The target is a thioesterase superfamily protein from Rhodopirellula.

Target sequence: MEEAGLYVVVVHIDCRYRASARYDDEIDIVTRIAKITAAKIIHEYEIRRGDEVLVQATVTLAVIDKNGRLQRVPEALLT

Starting binder: MSKIVKAAKNAAKKLVREEGKKLGDKKLVKEAEKMVEKMAEEVDKGKKPKPELEFDKKSQKLQYQVIILFQILYLLIYQ

Folding the sequences together gives this model.
Amino acid sequence: MEEAGLYVVVVHIDCRYRASARYDDEIDIVTRIAKITAAKIIHEYEIRRGDEVLVQATVTLAVIDKNGRLQRVPEALLT
Amino acid sequence: MSKIVKAAKNAAKKLVREEGKKLGDKKLVKEAEKMVEKMAEEVDKGKKPKPELEFDKKSQKLQYQVIILFQILYLLIYQ
């Protein structure tokens, strides 16, 4: 089975800046796919300095075909 | 390279490799890793990432994730 040219595009970004960082701060970056539904994929990002959260971001992605038409998220991408 | 940018580079490479594995295309992963290195270097020098997207490219999913991460990082450091 060939890949038919499914593409993932960003439809929304929500970014919440909780605190500032300095250039030489030691940080941890945690990324995860928080949720996948039939219509969209949600990625979450968290940037921390020790126990302090600096940034939380939620990114919503959709799937389109090569003609730009919205597609359902394939279940194969869910695993 | 600063600690904050180096951490972001390593996290972005891990993300690209994990997501690229799902897509099953090693060429897309190498292209995205080159983008990660370039964006990390630019952000380390204080340059704002410029998102450039081309329709019909299979790497669009990986490119969006990298661009989003470094845009978030840039604002955290310099804003």

All structures and binding effects here are computed predictions, and none has been measured experimentally.

## Trial 1: K61→Y

Q: Binder K61, in helix 3, has no steady contact with the target. What does K61→Y do?

A: Predicted binding is improved, and this design becomes the reference, the best so far and the basis for the next mutation. Y61 rests against target I41, L61 and L77, a hydrophobic patch that probably suits an aromatic ring better than a charged lysine.

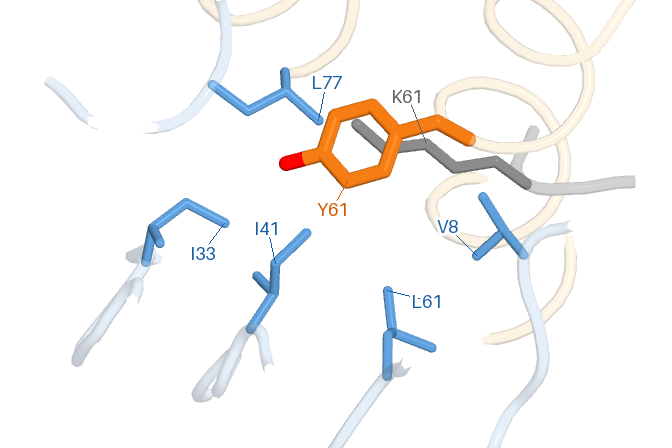
K61→Y near target I41, L61 and L77, with the old side chain gray, the new one orange and target residues blue. Throughout, dashed lines are the polar contacts of just the one model drawn; a bond that most other predictions lack is treated as absent in the text.

## Trial 2: K57→I

Q: Binder K57, also in helix 3, touches target G5 and L6. How does K57→I fare?

A: The modelled interface improves, so I57 joins the reference. It lies along target L6, Y7 and V8, where a branched nonpolar chain likely buries more hydrophobic surface. Binder Q60 also gains a hydrogen bond to the backbone of target L6.

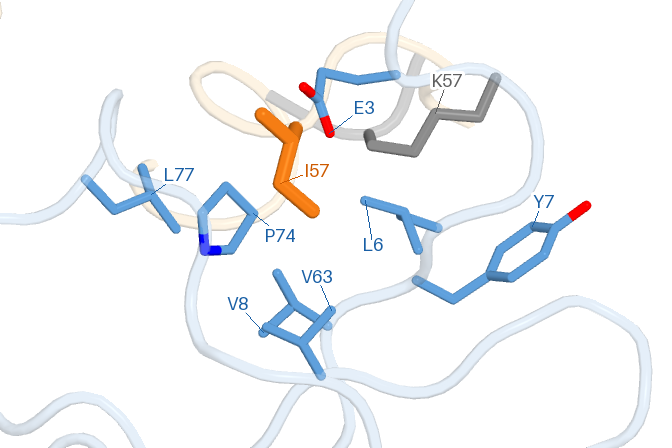
K57→I beside target L6, Y7 and V8.

## Trial 3: I4→K and L69→F

Q: In helix 1, binder I4 touches target Y23 and I27 and shares a backbone hydrogen bond with Y23. In helix 3, L69 meets target I29 and Y45. What follows from I4→K with L69→F?

A: Predicted binding is greatly reduced, and neither is kept. K4 hydrogen-bonds to the backbone of target R22 and Y23 but leaves I27, while F69 loses target Y45. Poorer nonpolar packing at either site could be responsible.

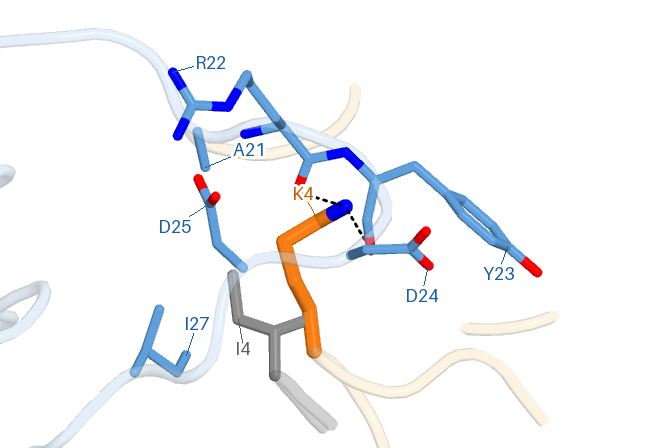
I4→K with target R22, Y23 and I27.

## Trial 4: I72→L

Q: Binder I72, in helix 3, contacts target C15, Y45 and V55, and its backbone hydrogen-bonds to Y17. Does I72→L matter?

A: Predicted binding is essentially unchanged, and I72 stays. Leucine keeps target Y17 and Y45 and trades C15 and V55 for A57, apparently an even exchange.

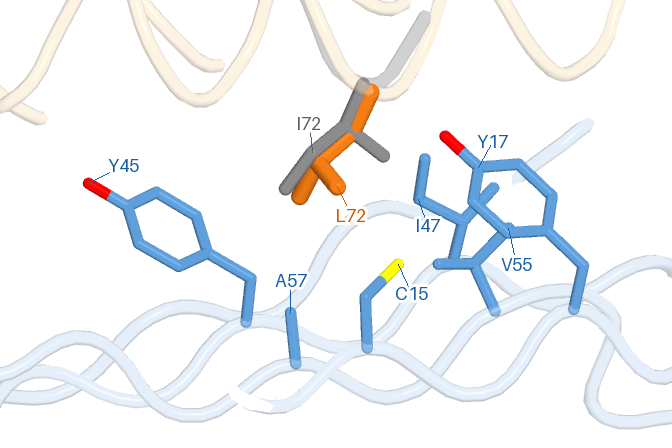
I72→L among target C15, Y45, V55 and A57.

## Trial 5: K3→R and I4→A

Q: In helix 1, binder K3 touches target D24 and forms a salt bridge with E26, while I4 sits against target Y23 and I27. What happens with K3→R and I4→A?

A: The pair is superior by the score, and both enter the reference. R3 forms salt bridges with both target D24 and E26. A4 still touches target I27, and its backbone now bonds to that of D25. Binder S2 and D44 gain hydrogen bonds to target Y23. Arginine's broad charged group may suit this acidic loop while alanine makes room, but their contributions cannot be separated.

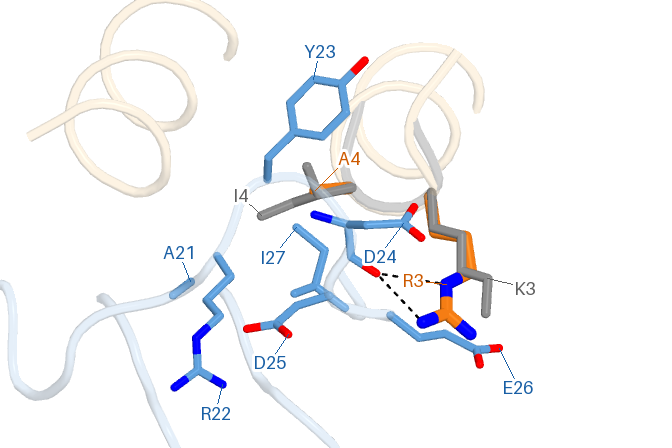
K3→R and I4→A along target Y23 to I27.

## Trial 6: L75→H

Q: Binder L75, in helix 3, leans on target Y17. What is the effect of L75→H?

A: The designs are about level by the score, so L75 remains. Histidine also meets target Y17, suggesting that this contact tolerates a more polar partner.

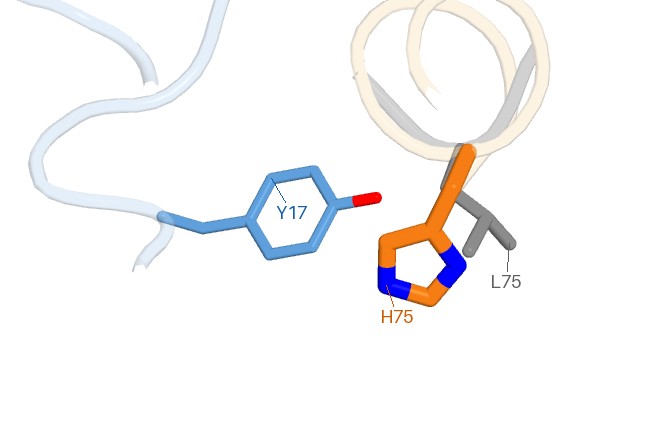
L75→H next to target Y17.

## Trial 7: Q65→H

Q: Binder Q65, in helix 3, touches and hydrogen-bonds to target H43, and its backbone bonds to Y45. How does Q65→H compare?

A: Predicted binding holds steady, and the reference keeps Q65. H65 hydrogen-bonds to target T31, H43 and Y45 and reaches R32. Losses elsewhere, including binder I72 against target C15, may offset these gains.

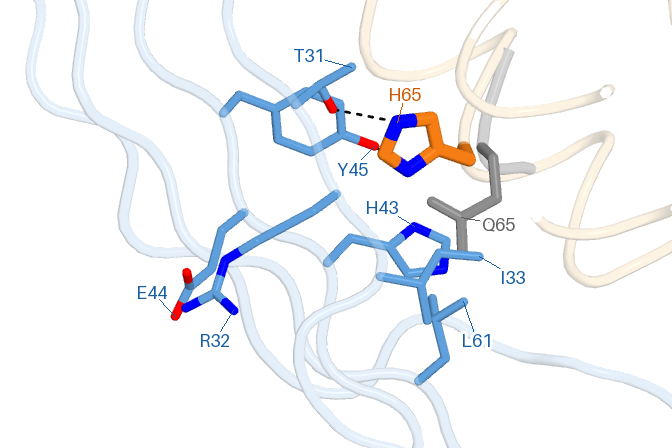
Q65→H with target T31, R32, H43 and Y45.

## Trial 8: I72→L

Q: In the current reference, binder I72 lies against target Y17 as well as C15, Y45 and V55. What does I72→L do in this setting?

A: Again predicted binding is about the same, and the mutation is dropped. L72 contacts target Y17, Y45 and A57, so the site seems to accept either isomer.

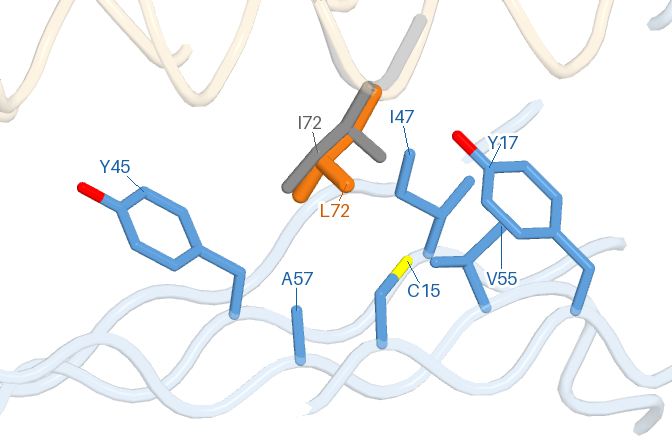
I72→L near target Y17, Y45 and A57.

## Trial 9: R3→K and V36→A

Q: Binder R3 pairs with target D24 and E26, whereas V36, in helix 2, has no lasting target contact. What comes of R3→K with V36→A?

A: The modelled interface deteriorates, and both are discarded. K3 still touches the acidic loop but forms neither salt bridge, a plausible cause. A36 remains off the interface, though it could affect the binder's own packing.

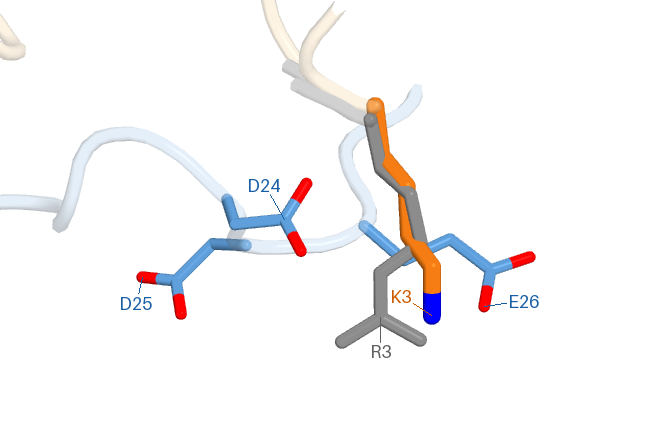
R3→K beside target D24, D25 and E26.

## Trial 10: K13→L and E52→P

Q: Neither binder K13, in helix 1, nor E52, in a loop, consistently touches the target. How do K13→L and E52→P fare?

A: They leave predicted binding roughly unchanged and are not adopted. Neither new residue engages the target, which probably explains the result.

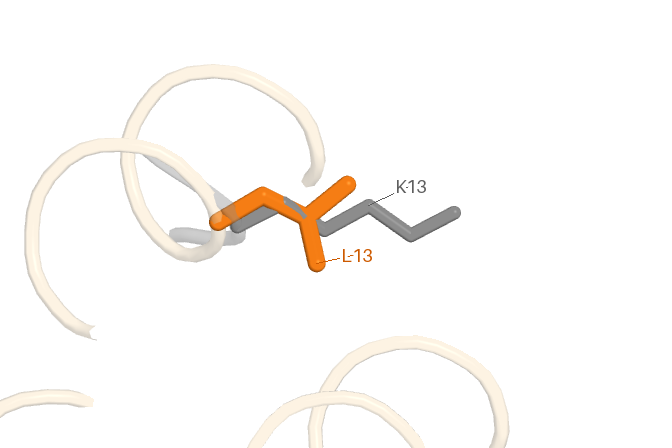
K13→L, with no target residue close enough to draw.

## Trial 11: Y64→F

Q: Binder Y64, in helix 3, covers target V8 and V10. What if Y64→F removes its hydroxyl?

A: The result is comparable by the score, and Y64 stays. F64 covers the same valines, so the ring appears to be the useful part.

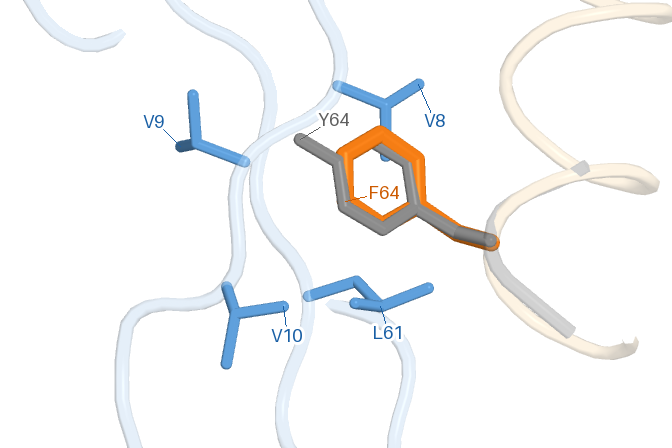
Y64→F by target V8 and V10.

## Trial 12: I77→F

Q: Binder I77, late in helix 3, touches target R22 and Y23. What does I77→F bring?

A: The modelled interface deteriorates sharply, so I77 is retained. F77 additionally reaches target A21 and I27, but binder S2 loses target Y23, and R3 loses its backbone bond to target D24. The bulky ring probably displaces the binder's N-terminus.

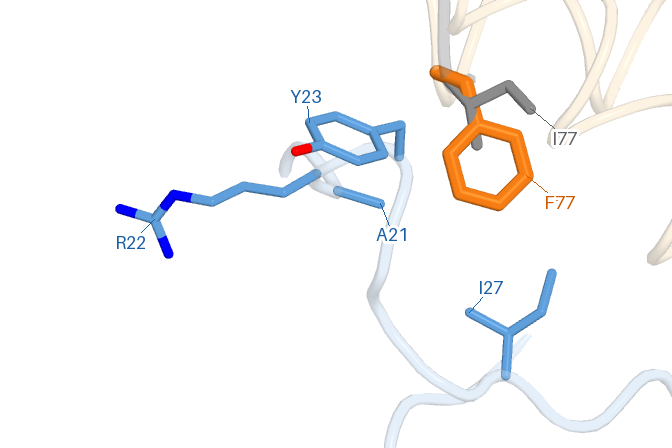
I77→F with target A21, R22, Y23 and I27.

## Trial 13: Y61→K

Q: Binder Y61 sits on target I41, L61 and L77. What happens when Y61→K restores the starting residue?

A: This design is far inferior by the score and is set aside. The binder shifts, and K61 hydrogen-bonds to target T79 and the A76 backbone, keeping L77 but leaving I41 and L61. These polar bonds apparently cannot replace the hydrophobic burial.

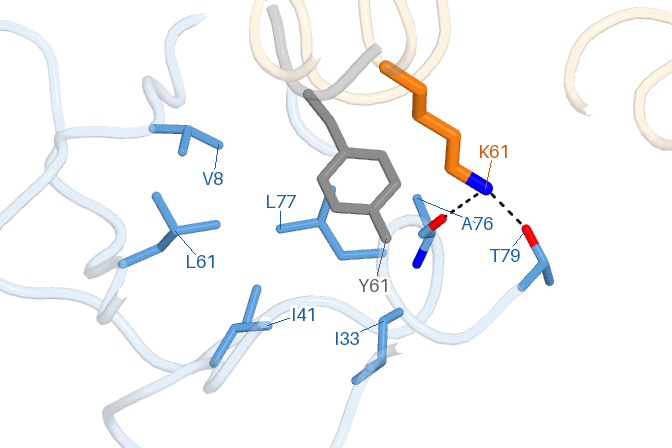
Y61→K near target I41, L61, A76, L77 and T79.

## Trial 14: L23→A

Q: Binder L23, in helix 1, contacts target L77. How does L23→A compare?

A: Little changes in predicted binding, and L23 remains. Alanine makes no steady target contact, suggesting that the lost interaction is peripheral.

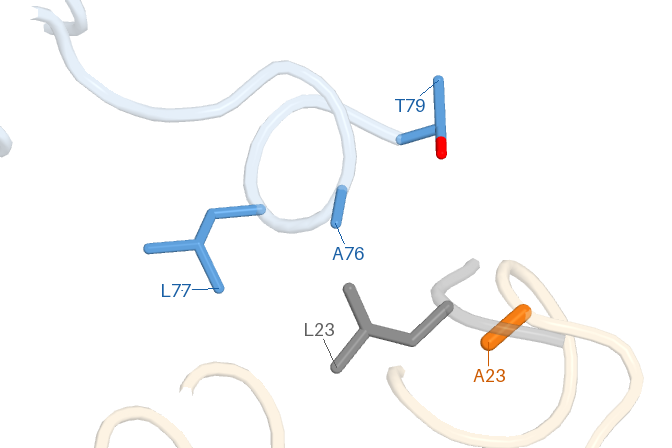
L23→A beside target A76, L77 and T79.

## Trial 15: A4→W

Q: Binder A4 touches target I27 and shares a backbone hydrogen bond with D25. What does A4→W do?

A: Predicted binding is strongly reduced, and A4 stays. W4 spreads over target A21 to D25 and I27, but binder R3 loses its salt bridge to target E26, and binder S2 and D44 lose hydrogen bonds to target Y23. The indole likely crowds this polar network.

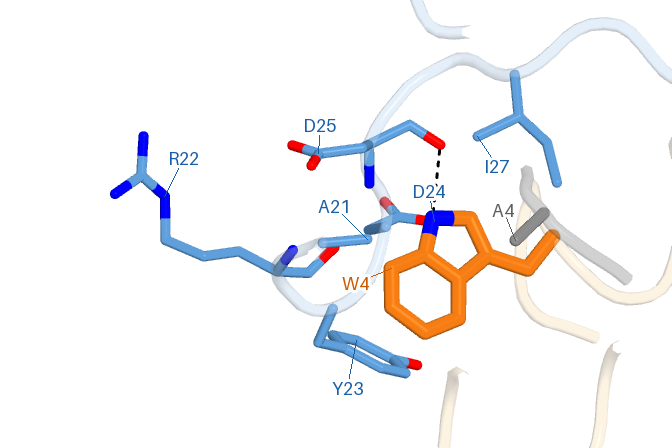
A4→W against target A21 to D25 and I27.

## Trial 16: Y61→I

Q: Binder Y61 spans target I41, L61 and L77. What results from Y61→I?

A: Predicted binding is nearly unchanged, and the reference stands. I61 touches only target I41, while binder K58 picks up target L77. Considered alongside lysine, this suggests that hydrophobic character matters more here than a ring.

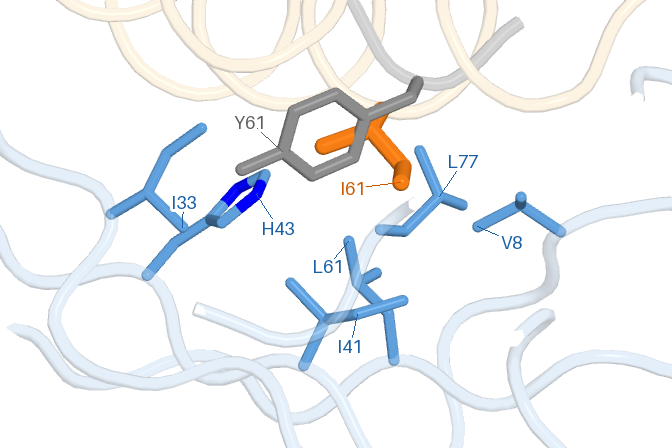
Y61→I with target I41, L61 and L77.

## The final design

The best design comes from trial 5 and carries K3→R, I4→A, K57→I and K61→Y. Its predicted binding is greatly improved over the start, and its interface is modelled with confidence.

Final binder: MSRAVKAAKNAAKKLVREEGKKLGDKKLVKEAEKMVEKMAEEVDKGKKPKPELEFDIKSQYLQYQVIILFQILYLLIYQ

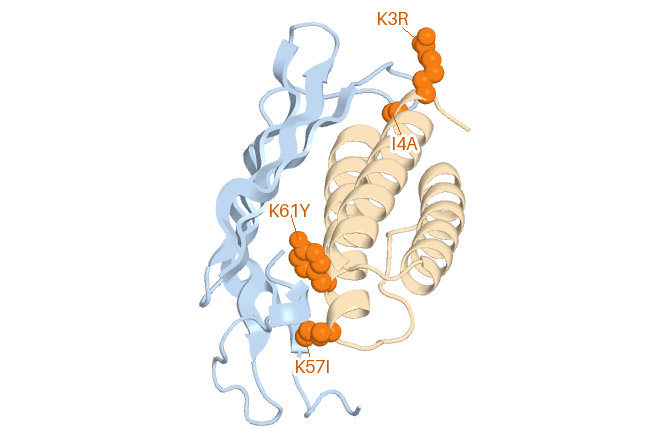
The final complex, with the target pale blue, the binder pale orange and side chains that differ from the start as orange spheres.

## What this target wants

The predictions favor a largely nonpolar helix 3 against the target's strands. Binder position 57 prefers isoleucine to lysine, and 61 takes tyrosine or isoleucine. Either tyrosine or phenylalanine serves at 64, glutamine or histidine at 65, and isoleucine or leucine at 72. Binder I68, L69 and L76 extend this face, though none is tested alone.

At the target's Y23 to I27 loop, the models favor binder arginine at 3 together with a small residue at 4. They argue against lysine at 61 and against large rings at 4 or 77, which add contacts of their own but appear to disrupt neighbouring polar bonds.